# Substitutions in a minibinder against an Acinetobacter DUF2218 protein

The target is a DUF2218 domain-containing protein from Acinetobacter, possibly a single domain of the full protein. Its binding site is a helical surface rich in arginine, lysine and histidine. All structures and outcomes here reflect a computational prediction of the interface, and none is a laboratory measurement.

Target sequence: MMSTALIPTFQAERMTKRLVKHWEHKFPVQKTDLYHEIQMPTALVRLTPLDEHLQVEIKILQPDVNIIQLQKVVIDHLERMSHQTLTAQWQ

Starting minibinder, 94 residues: PSAEELGVEILRRAGVADFFIERVKEAFEVLRRYANGEISEKEAIDLKFKIEGKVLNRFEELGSETDEEILAFRLVIAENEAEAMRVVEEWLNR

The predicted pose of the binder on its target:
């Protein structure tokens, strides 16, 4: 199961770096030139900073994971990292 | 000894700037106030994120961070004593 949101923000790179630094000591993080992917045992959370958006992708790896709860956790952390209220429409 | 006592001692011996040591102490005080029922979970989370933000702002100002400054950051964001102790133990086993 896969879910994607494109979040309007001018802080995409800063938010990504802050969230990665917050979680990198708990979970492995795969980094490429384009994105950071936080590799939780139950899900993959990929953060792709763009010019005026942050793309967030969540791939559920285990069937019992509540994707709506994980979406909320990710958005709550990003809001606190940026001091912004964020608009996320998950697909 | 507590994770705070061990962590602060490690940071002091490493010569870490007082700024980081003070943020670690503040973070443990928040955890204690929450454990003692003096503040709500929401208040504790909000206070901890504010302390975390100060450290993140300092990293942005400096442009880099040392391993010891990262240790301080990990202690700041630890959610409870057990997590903080694991952070200390990982450091000591490096």
């Amino acid at each position: 199961m896969m879910s994607t949101a494109l979040i309007p923000t001018f802080q995409a790179e800063r938010m990504t770096k802050r969230l990665v630094k917050h979680w990198e000591h708990k979970f492995p993080v795969q980094k490429t030139d384009l994105y950071h992917e936080i590799q939780m045992p139950t899900a993959l959370v990929r953060l792709t900073p763009l010019d005026e958006h942050l793309q967030v992708e969540i791939k559920i790896l285990q069937p019992d994971v509540n994707i709506i709860q994980l979406q909320k956790v990710v958005i709550d952390h990003l809001e606190r990292m940026s001091h912004q209220t964020l608009t996320a429409q998950w697909q | 000894p507590s994770a705070e006592e061990l962590g602060v001692e490690i940071l002091r011996r490493a010569g870490v700037a007082d700024f980081f040591i003070e943020r670690v102490k503040e973070a443990f005080e928040v955890l204690r106030r929450y454990a003692n029922g003096e503040i709500s979970e929401k208040e504790a989370i909000d206070l901890k994120f504010k302390i975390e933000g100060k450290v993140l702002n300092r990293f942005e100002e400096l442009g880099s961070e040392t391993d010891e400054e990262i240790l301080a950051f990990r202690l700041v964001i630890a959610e409870n004593e057990a997590e903080a102790m694991r952070v200390v133990e990982e450091w000591l086993n490096r």

The site comprises target residues Arg14, Arg18, Lys21, His22, His25, Lys26, His77, Arg80 and Met81. The binder meets it mainly through helix 3, with further contacts from helices 4 and 5 and the loops. Each step is made on, and compared with, the best design so far, called the template.

## The target's arginines and binder helices 2 and 3

Step 1 introduces Glu60Lys, and the predicted interaction with the target suffers greatly. In the template, Glu60 on helix 3 forms salt bridges with the target's Arg14 and Arg18. The variant has no reliable pose, plausibly because lysine brings a positive charge up against these arginines. Glu60 stays.

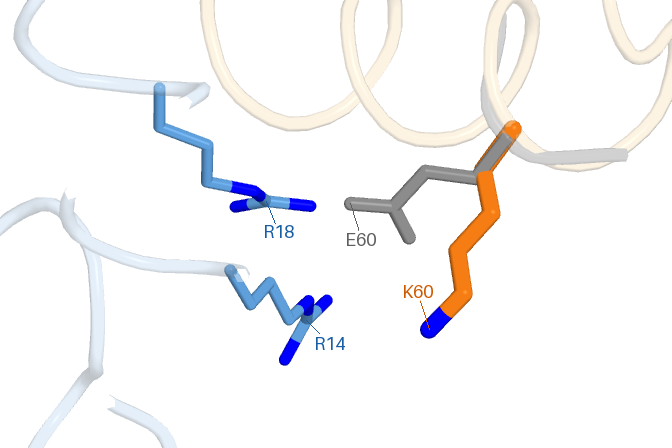
Glu60Lys laid onto the template's pose near target Arg14 and Arg18, with the old side chain gray, the new one orange and target residues blue. Throughout, dashed lines are the polar contacts of just the one model drawn; only those that persist from model to model count as bonds in the text.

With Phe19Tyr and Lys54Glu in step 2, the binder is predicted to bind the target less avidly. Neither Phe19 on helix 2 nor Lys54 on helix 3 touches the target consistently in the template, and the variant cannot be placed with confidence. The contacts do not explain the decline, and the pair is dropped.

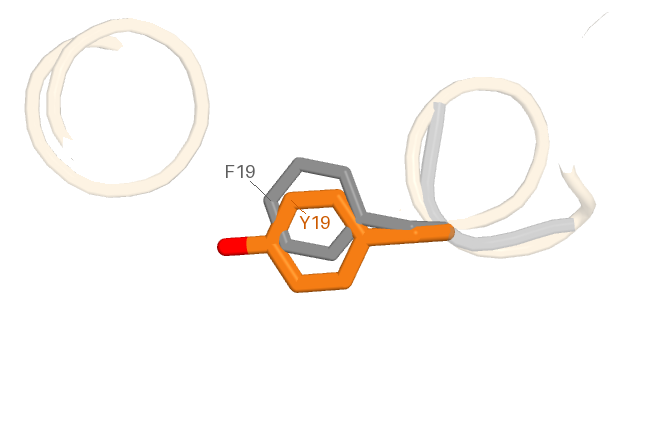
Phe19Tyr laid onto the template's pose, with no target residue close enough to draw.

Step 3, Leu56Tyr, gives much worse predicted binding. Leu56 on helix 3 rests against the target's Arg18, whose side chain offers a hydrocarbon stretch below its charged tip. With tyrosine the pose is uncertain, suggesting that the ring fits this spot poorly. Leucine is retained.

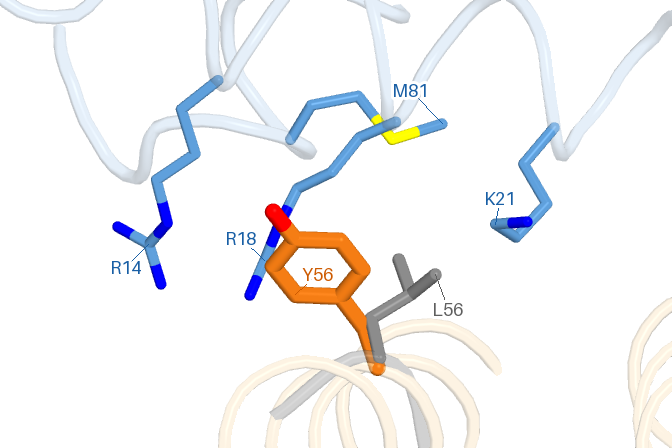
Leu56Tyr laid onto the template's pose among target Arg14, Arg18, Lys21 and Met81.

In step 4, Asp46Pro severely hinders predicted binding. Asp46 on helix 3 makes a salt bridge with the target's Arg80, and no dependable pose emerges for the variant. Proline removes the charge and also lacks the backbone NH used in helical hydrogen bonding, so either effect could be responsible. Asp46 remains.

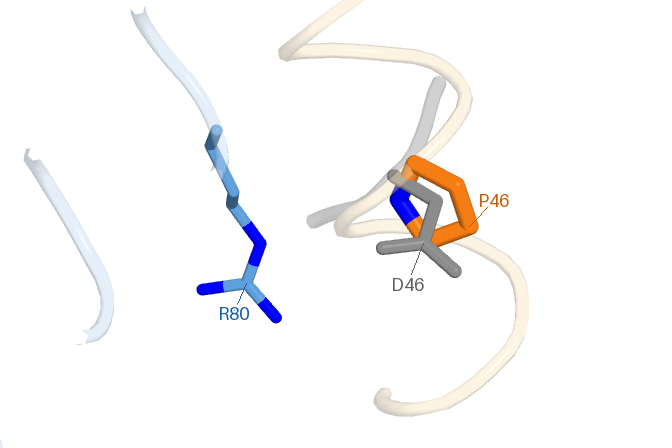
Asp46Pro laid onto the template's pose beside target Arg80.

For the Lys54Glu and Asn57Asp variant of step 5, binding to the target is expected to improve. On helix 3, the hydrogen bonds from Asn57 to the target's Arg14 and Arg18 become salt bridges with Asp57, while position 54 still has no stable contact. Elsewhere, binder Phe49 gains packing against target Met81, and binder Ile77 loses it against target His22.

Aspartate adds a complementary charge with almost no change in shape, and Glu54 makes the binder more negative opposite a basic site. Both could contribute, as neither is tested alone. This variant becomes the template.

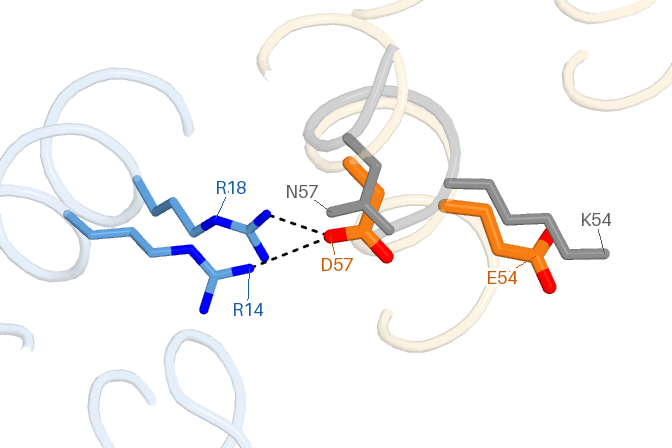
Asn57Asp and Lys54Glu, shown with target Arg14 and Arg18.

Step 6 combines Leu56Phe with Asp57Asn, a change that seems to hurt predicted binding badly. The template's Leu56 lies against target Arg18 and Lys21, and its Asp57 pairs with target Arg14 and Arg18. The variant has no trustworthy pose. Added bulk and lost charge are both plausible causes, and neither substitution is kept.

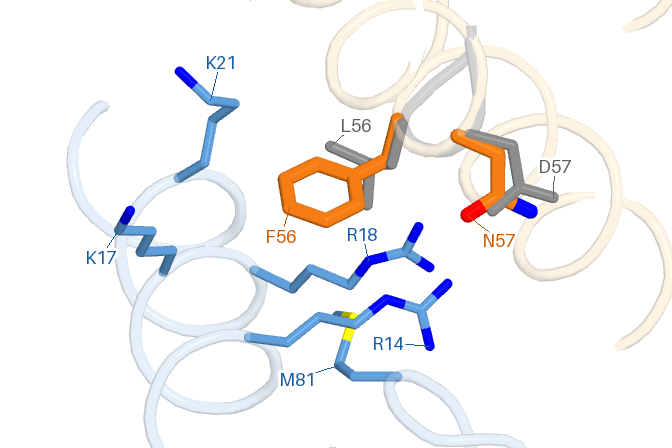
Leu56Phe and Asp57Asn laid onto the template's pose near target Arg14, Lys17, Arg18, Lys21 and Met81.

## The surface around target Lys21

Step 7 makes Glu65Arg, and the modelled interaction suffers heavily. Glu65, in the loop after helix 3, forms a salt bridge with the target's Lys21, whereas the arginine variant finds no convincing pose. As at position 60, replacing an acid with a base probably turns attraction into repulsion. Glu65 is retained.

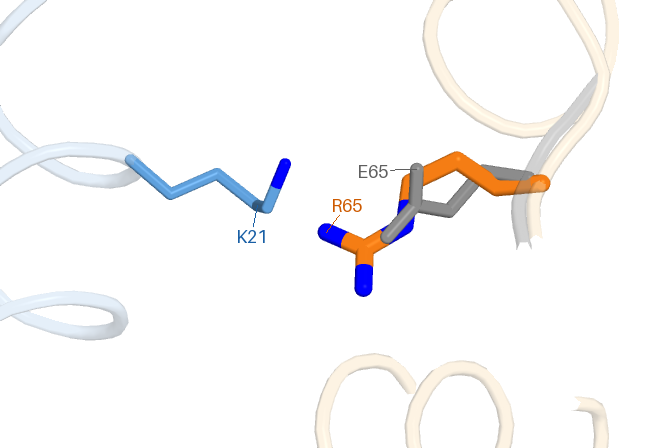
Glu65Arg laid onto the template's pose beside target Lys21.

With Leu56Tyr in step 8, now on the Glu54 and Asp57 template, the binder is expected to bind far less avidly. Tyr56 preserves leucine's packing against target Arg18 and Lys21 and adds a hydrogen bond to the Arg18 backbone. However, binder Phe49 loses contact with target Met81. The larger ring may shift how the helix sits, at a cost the new bond does not repay. The template is unchanged.

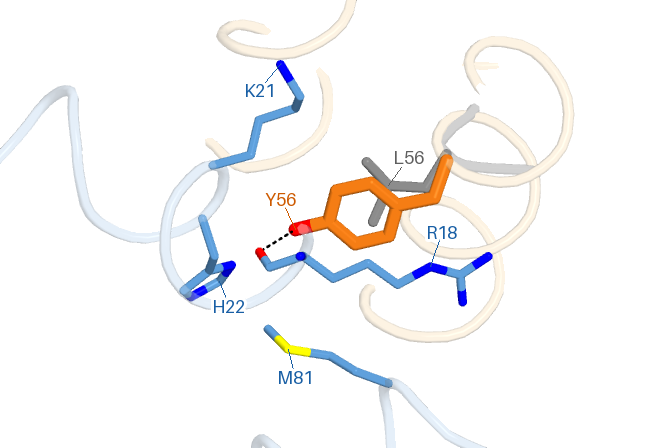
Leu56Tyr with target Arg18, Lys21, His22 and Met81.

Leu56Ile, in step 9, means much worse computed binding. Leucine's packing against target Arg18 and Lys21 gives way to an uncertain pose. Isoleucine is the same size but branches closer to the backbone, which suggests that shape matters here as well as volume. Leu56 stays.

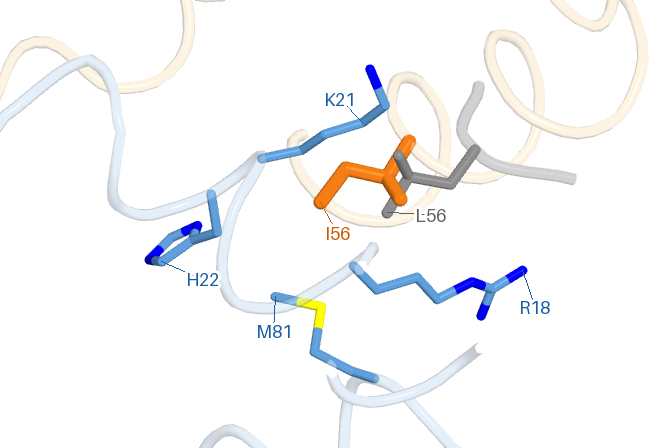
Leu56Ile with target Arg18, Lys21, His22 and Met81.

In step 10, Glu52Gln together with Phe73Tyr hinders predicted binding. On helix 3, Glu52 hydrogen-bonds to the target's His22 and packs against it, while Gln52 keeps only the hydrogen bond. On helix 4, Phe73 leans on target Lys21, while Tyr73 merely grazes Lys21 and His22. The contact between binder Phe49 and target Met81 also disappears. Looser packing may explain the decline, but it cannot be assigned to either substitution, and both are discarded.

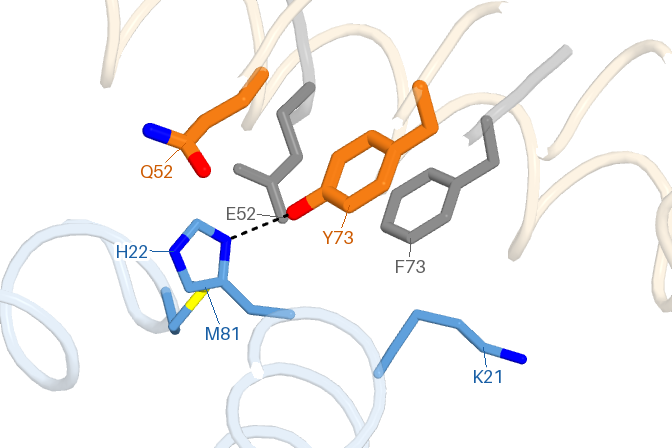
Phe73Tyr and Glu52Gln with target Lys21, His22 and Met81.

## Binder helices 3, 4 and 5

For Asp57Met with Glu90Leu in step 11, modelled binding deteriorates sharply. Met57 makes no lasting contact where aspartate formed salt bridges with target Arg14 and Arg18. On helix 5, Leu90 packs against target His25, whereas Glu90 had no consistent partner. The new nonpolar contact apparently cannot offset the lost charge pairing, although the effects are not separated. Neither substitution is carried forward.

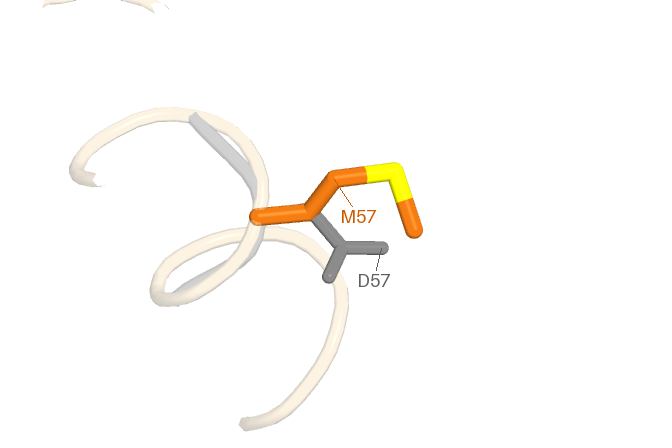
Asp57Met with the old binder laid onto the new pose, and no target residue near enough to draw.

The Leu56Val and Phe73Tyr combination in step 12 seems to do great harm to predicted binding. In the template, Leu56 contacts target Arg18 and Lys21, and Phe73 also meets Lys21. The variant cannot be positioned reliably. Valine is shorter than leucine and branches like isoleucine, so a poor fit at position 56 is plausible, though Tyr73 may contribute. The template stands.

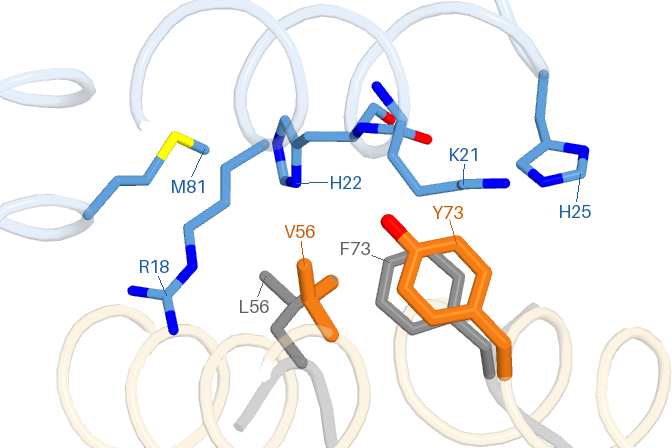
Phe73Tyr and Leu56Val with target Arg18, Lys21, His22, His25 and Met81.

Step 13 introduces Phe59Trp, and the predicted interaction benefits. Phe59 on helix 3 packs against the target's Lys21, while Trp59 only brushes it, so the contacts do not account for the gain. An indole ring generally pairs well with lysine and could also pack differently within the binder, but both ideas are conjecture here. Trp59 enters the template.

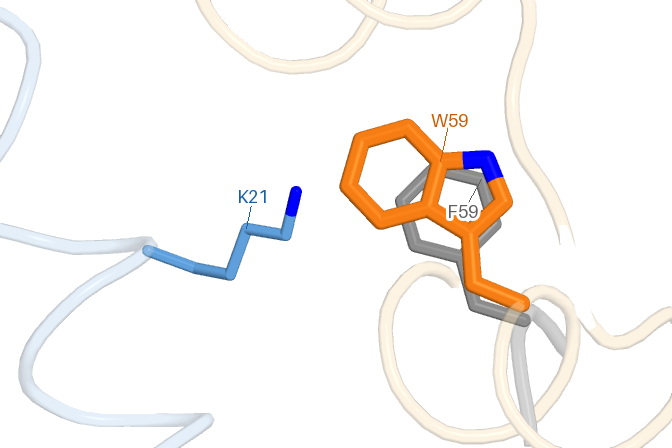
Phe59Trp beside target Lys21.

## Around target His22 and the neighboring arginines

With Glu52Thr in step 14, the binder is predicted to bind less avidly. Glutamate's hydrogen bond and packing with target His22 dwindle to a marginal touch, although binder Phe73 and Ile77 gain contact with target His25. Threonine is probably too short to engage His22 in the same way. Glu52 is kept.

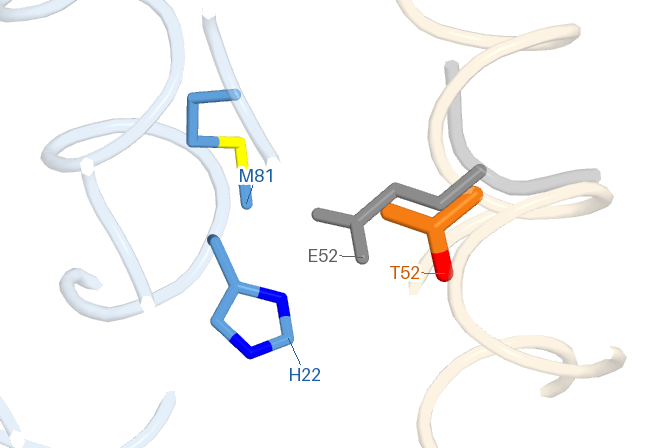
Glu52Thr with target His22 and Met81.

Step 15, Glu60Asp, is expected to give much worse binding. Asp60 still forms salt bridges with target Arg14 and Arg18 but lacks glutamate's packing against Arg14. Charge alone thus appears insufficient, and the extra methylene of glutamate may supply both contact surface and a better reach. Glu60 remains.

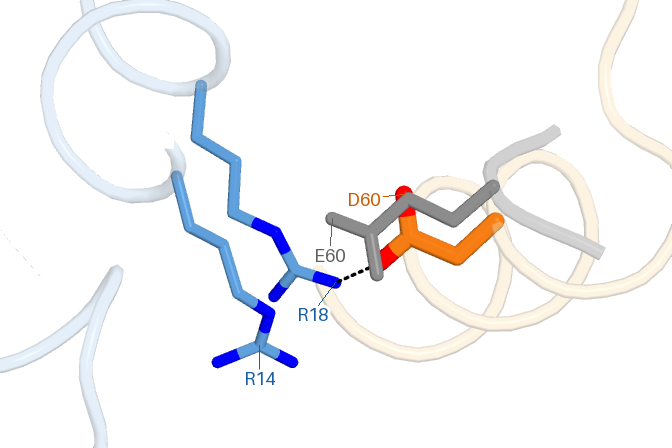
Glu60Asp with target Arg14 and Arg18.

In step 16, Glu52Arg with Glu65Arg strongly hinders predicted binding. The template's Glu52 engages target His22 and its Glu65 pairs with target Lys21, while the variant has no credible pose. Further positive charge probably suits this basic surface poorly. Since Glu65Arg alone was already very unfavorable in step 7, the share due to Arg52 is unknown. Both are dropped.

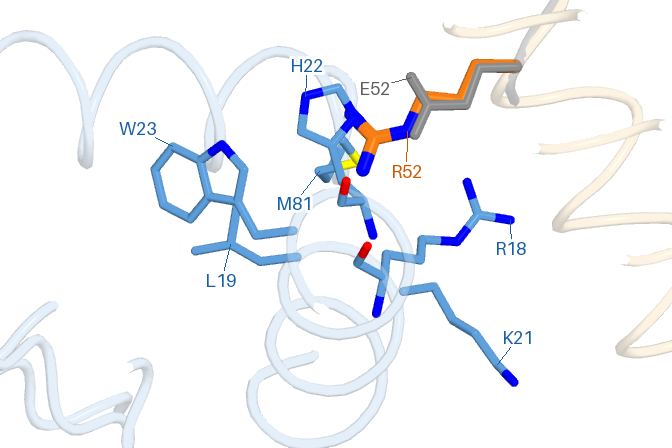
Glu52Arg laid onto the template's pose near target Arg18, Leu19, Lys21, His22, Trp23 and Met81.

For Gly53Asn in step 17, computed binding persists about unchanged. Gly53 on helix 3 scarcely meets target Arg18, whereas Asn53 hydrogen-bonds to it and to the backbone of target Arg80. Binder Ile77 gains packing against target His22, but binder Phe49 loses it against target Met81. These gains and losses may roughly cancel, and the template keeps glycine.

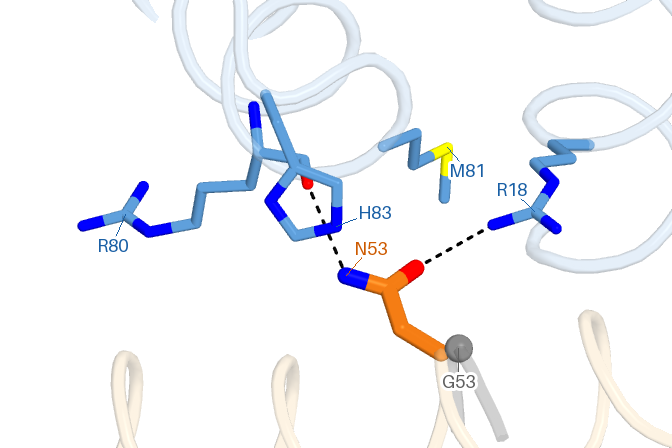
Gly53Asn with target Arg18, Arg80, Met81 and His83.

The Glu52Asp change in step 18 seems to hurt predicted binding severely. The charge is conserved, yet glutamate's hydrogen bond and packing with target His22 give way to an unresolved pose. Reach is a likely factor, although it does not explain why the decline exceeds that with threonine. Glu52 stays.

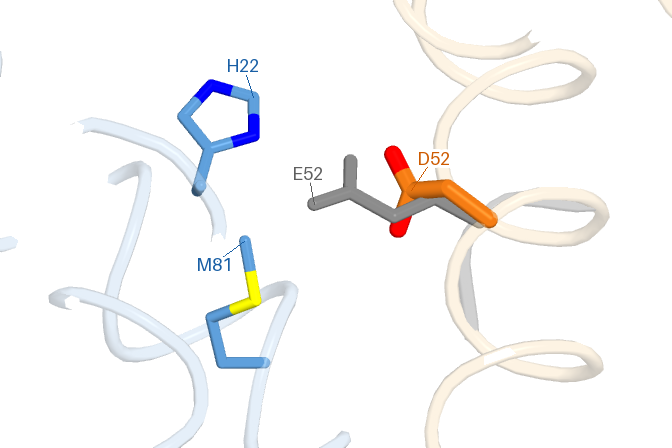
Glu52Asp laid onto the template's pose near target His22 and Met81.

Step 19 makes Phe73His, and the computed interaction benefits. Phe73 on helix 4 rests on target Lys21, while His73 only skims Lys21 and His22. A smaller, more polar ring may sit more comfortably beside these polar residues, but the contacts give no clear reason for the gain. His73 is adopted.

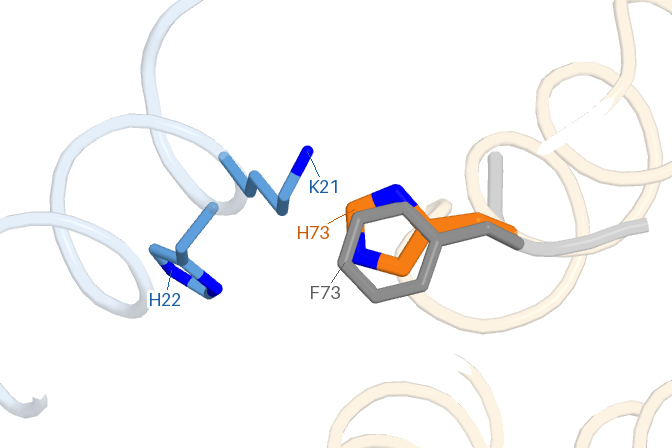
Phe73His with target Lys21 and His22.

## The resulting interface

The best design is the step 19 variant, which carries Lys54Glu, Asn57Asp, Phe59Trp and Phe73His. It is predicted to bind far better than the starting design, and its interface is modelled with confidence.

Final sequence: PSAEELGVEILRRAGVADFFIERVKEAFEVLRRYANGEISEKEAIDLKFKIEGEVLDRWEELGSETDEEILAHRLVIAENEAEAMRVVEEWLNR

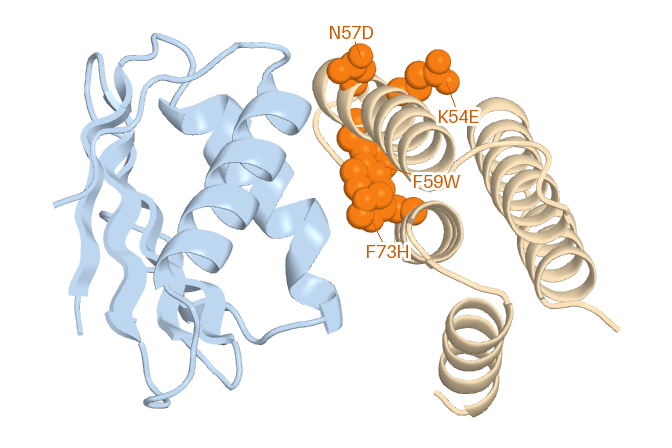
The whole final complex, with the target pale blue, the binder pale orange and the side chains that differ from the start as orange spheres.

The predictions favor a binder that meets this basic site with acids of the appropriate length. Binder Asp57 and Glu60 pair with target Arg14 and Arg18, Glu65 with Lys21, and Asp46 with Arg80. Glutamate is preferred to aspartate at position 60, and also at position 52, where it hydrogen-bonds to target His22 and packs against it.

Among these charges, the predictions favor closely fitted packing. Binder Leu56 lies against target Arg18 and Lys21, and no replacement tried matches it. Tryptophan is preferred to phenylalanine at position 59, where it packs against target Lys21 in the final model, and histidine is preferred at position 73 despite little direct contact. Binder Phe49 covers target His22, His77, Arg80 and Met81, while Arg74 meets target His25 and Ile77 meets target His22, though these positions are never varied.

The predictions disfavor positive charge at positions 60 and 65, shorter side chains at 52 and 60, aromatic or beta-branched residues at 56, and proline at 46. Variants that give up the acid at 57 also fare poorly, though always alongside another substitution. An added hydrogen bond does not by itself raise predicted affinity, particularly when existing packing is lost with it.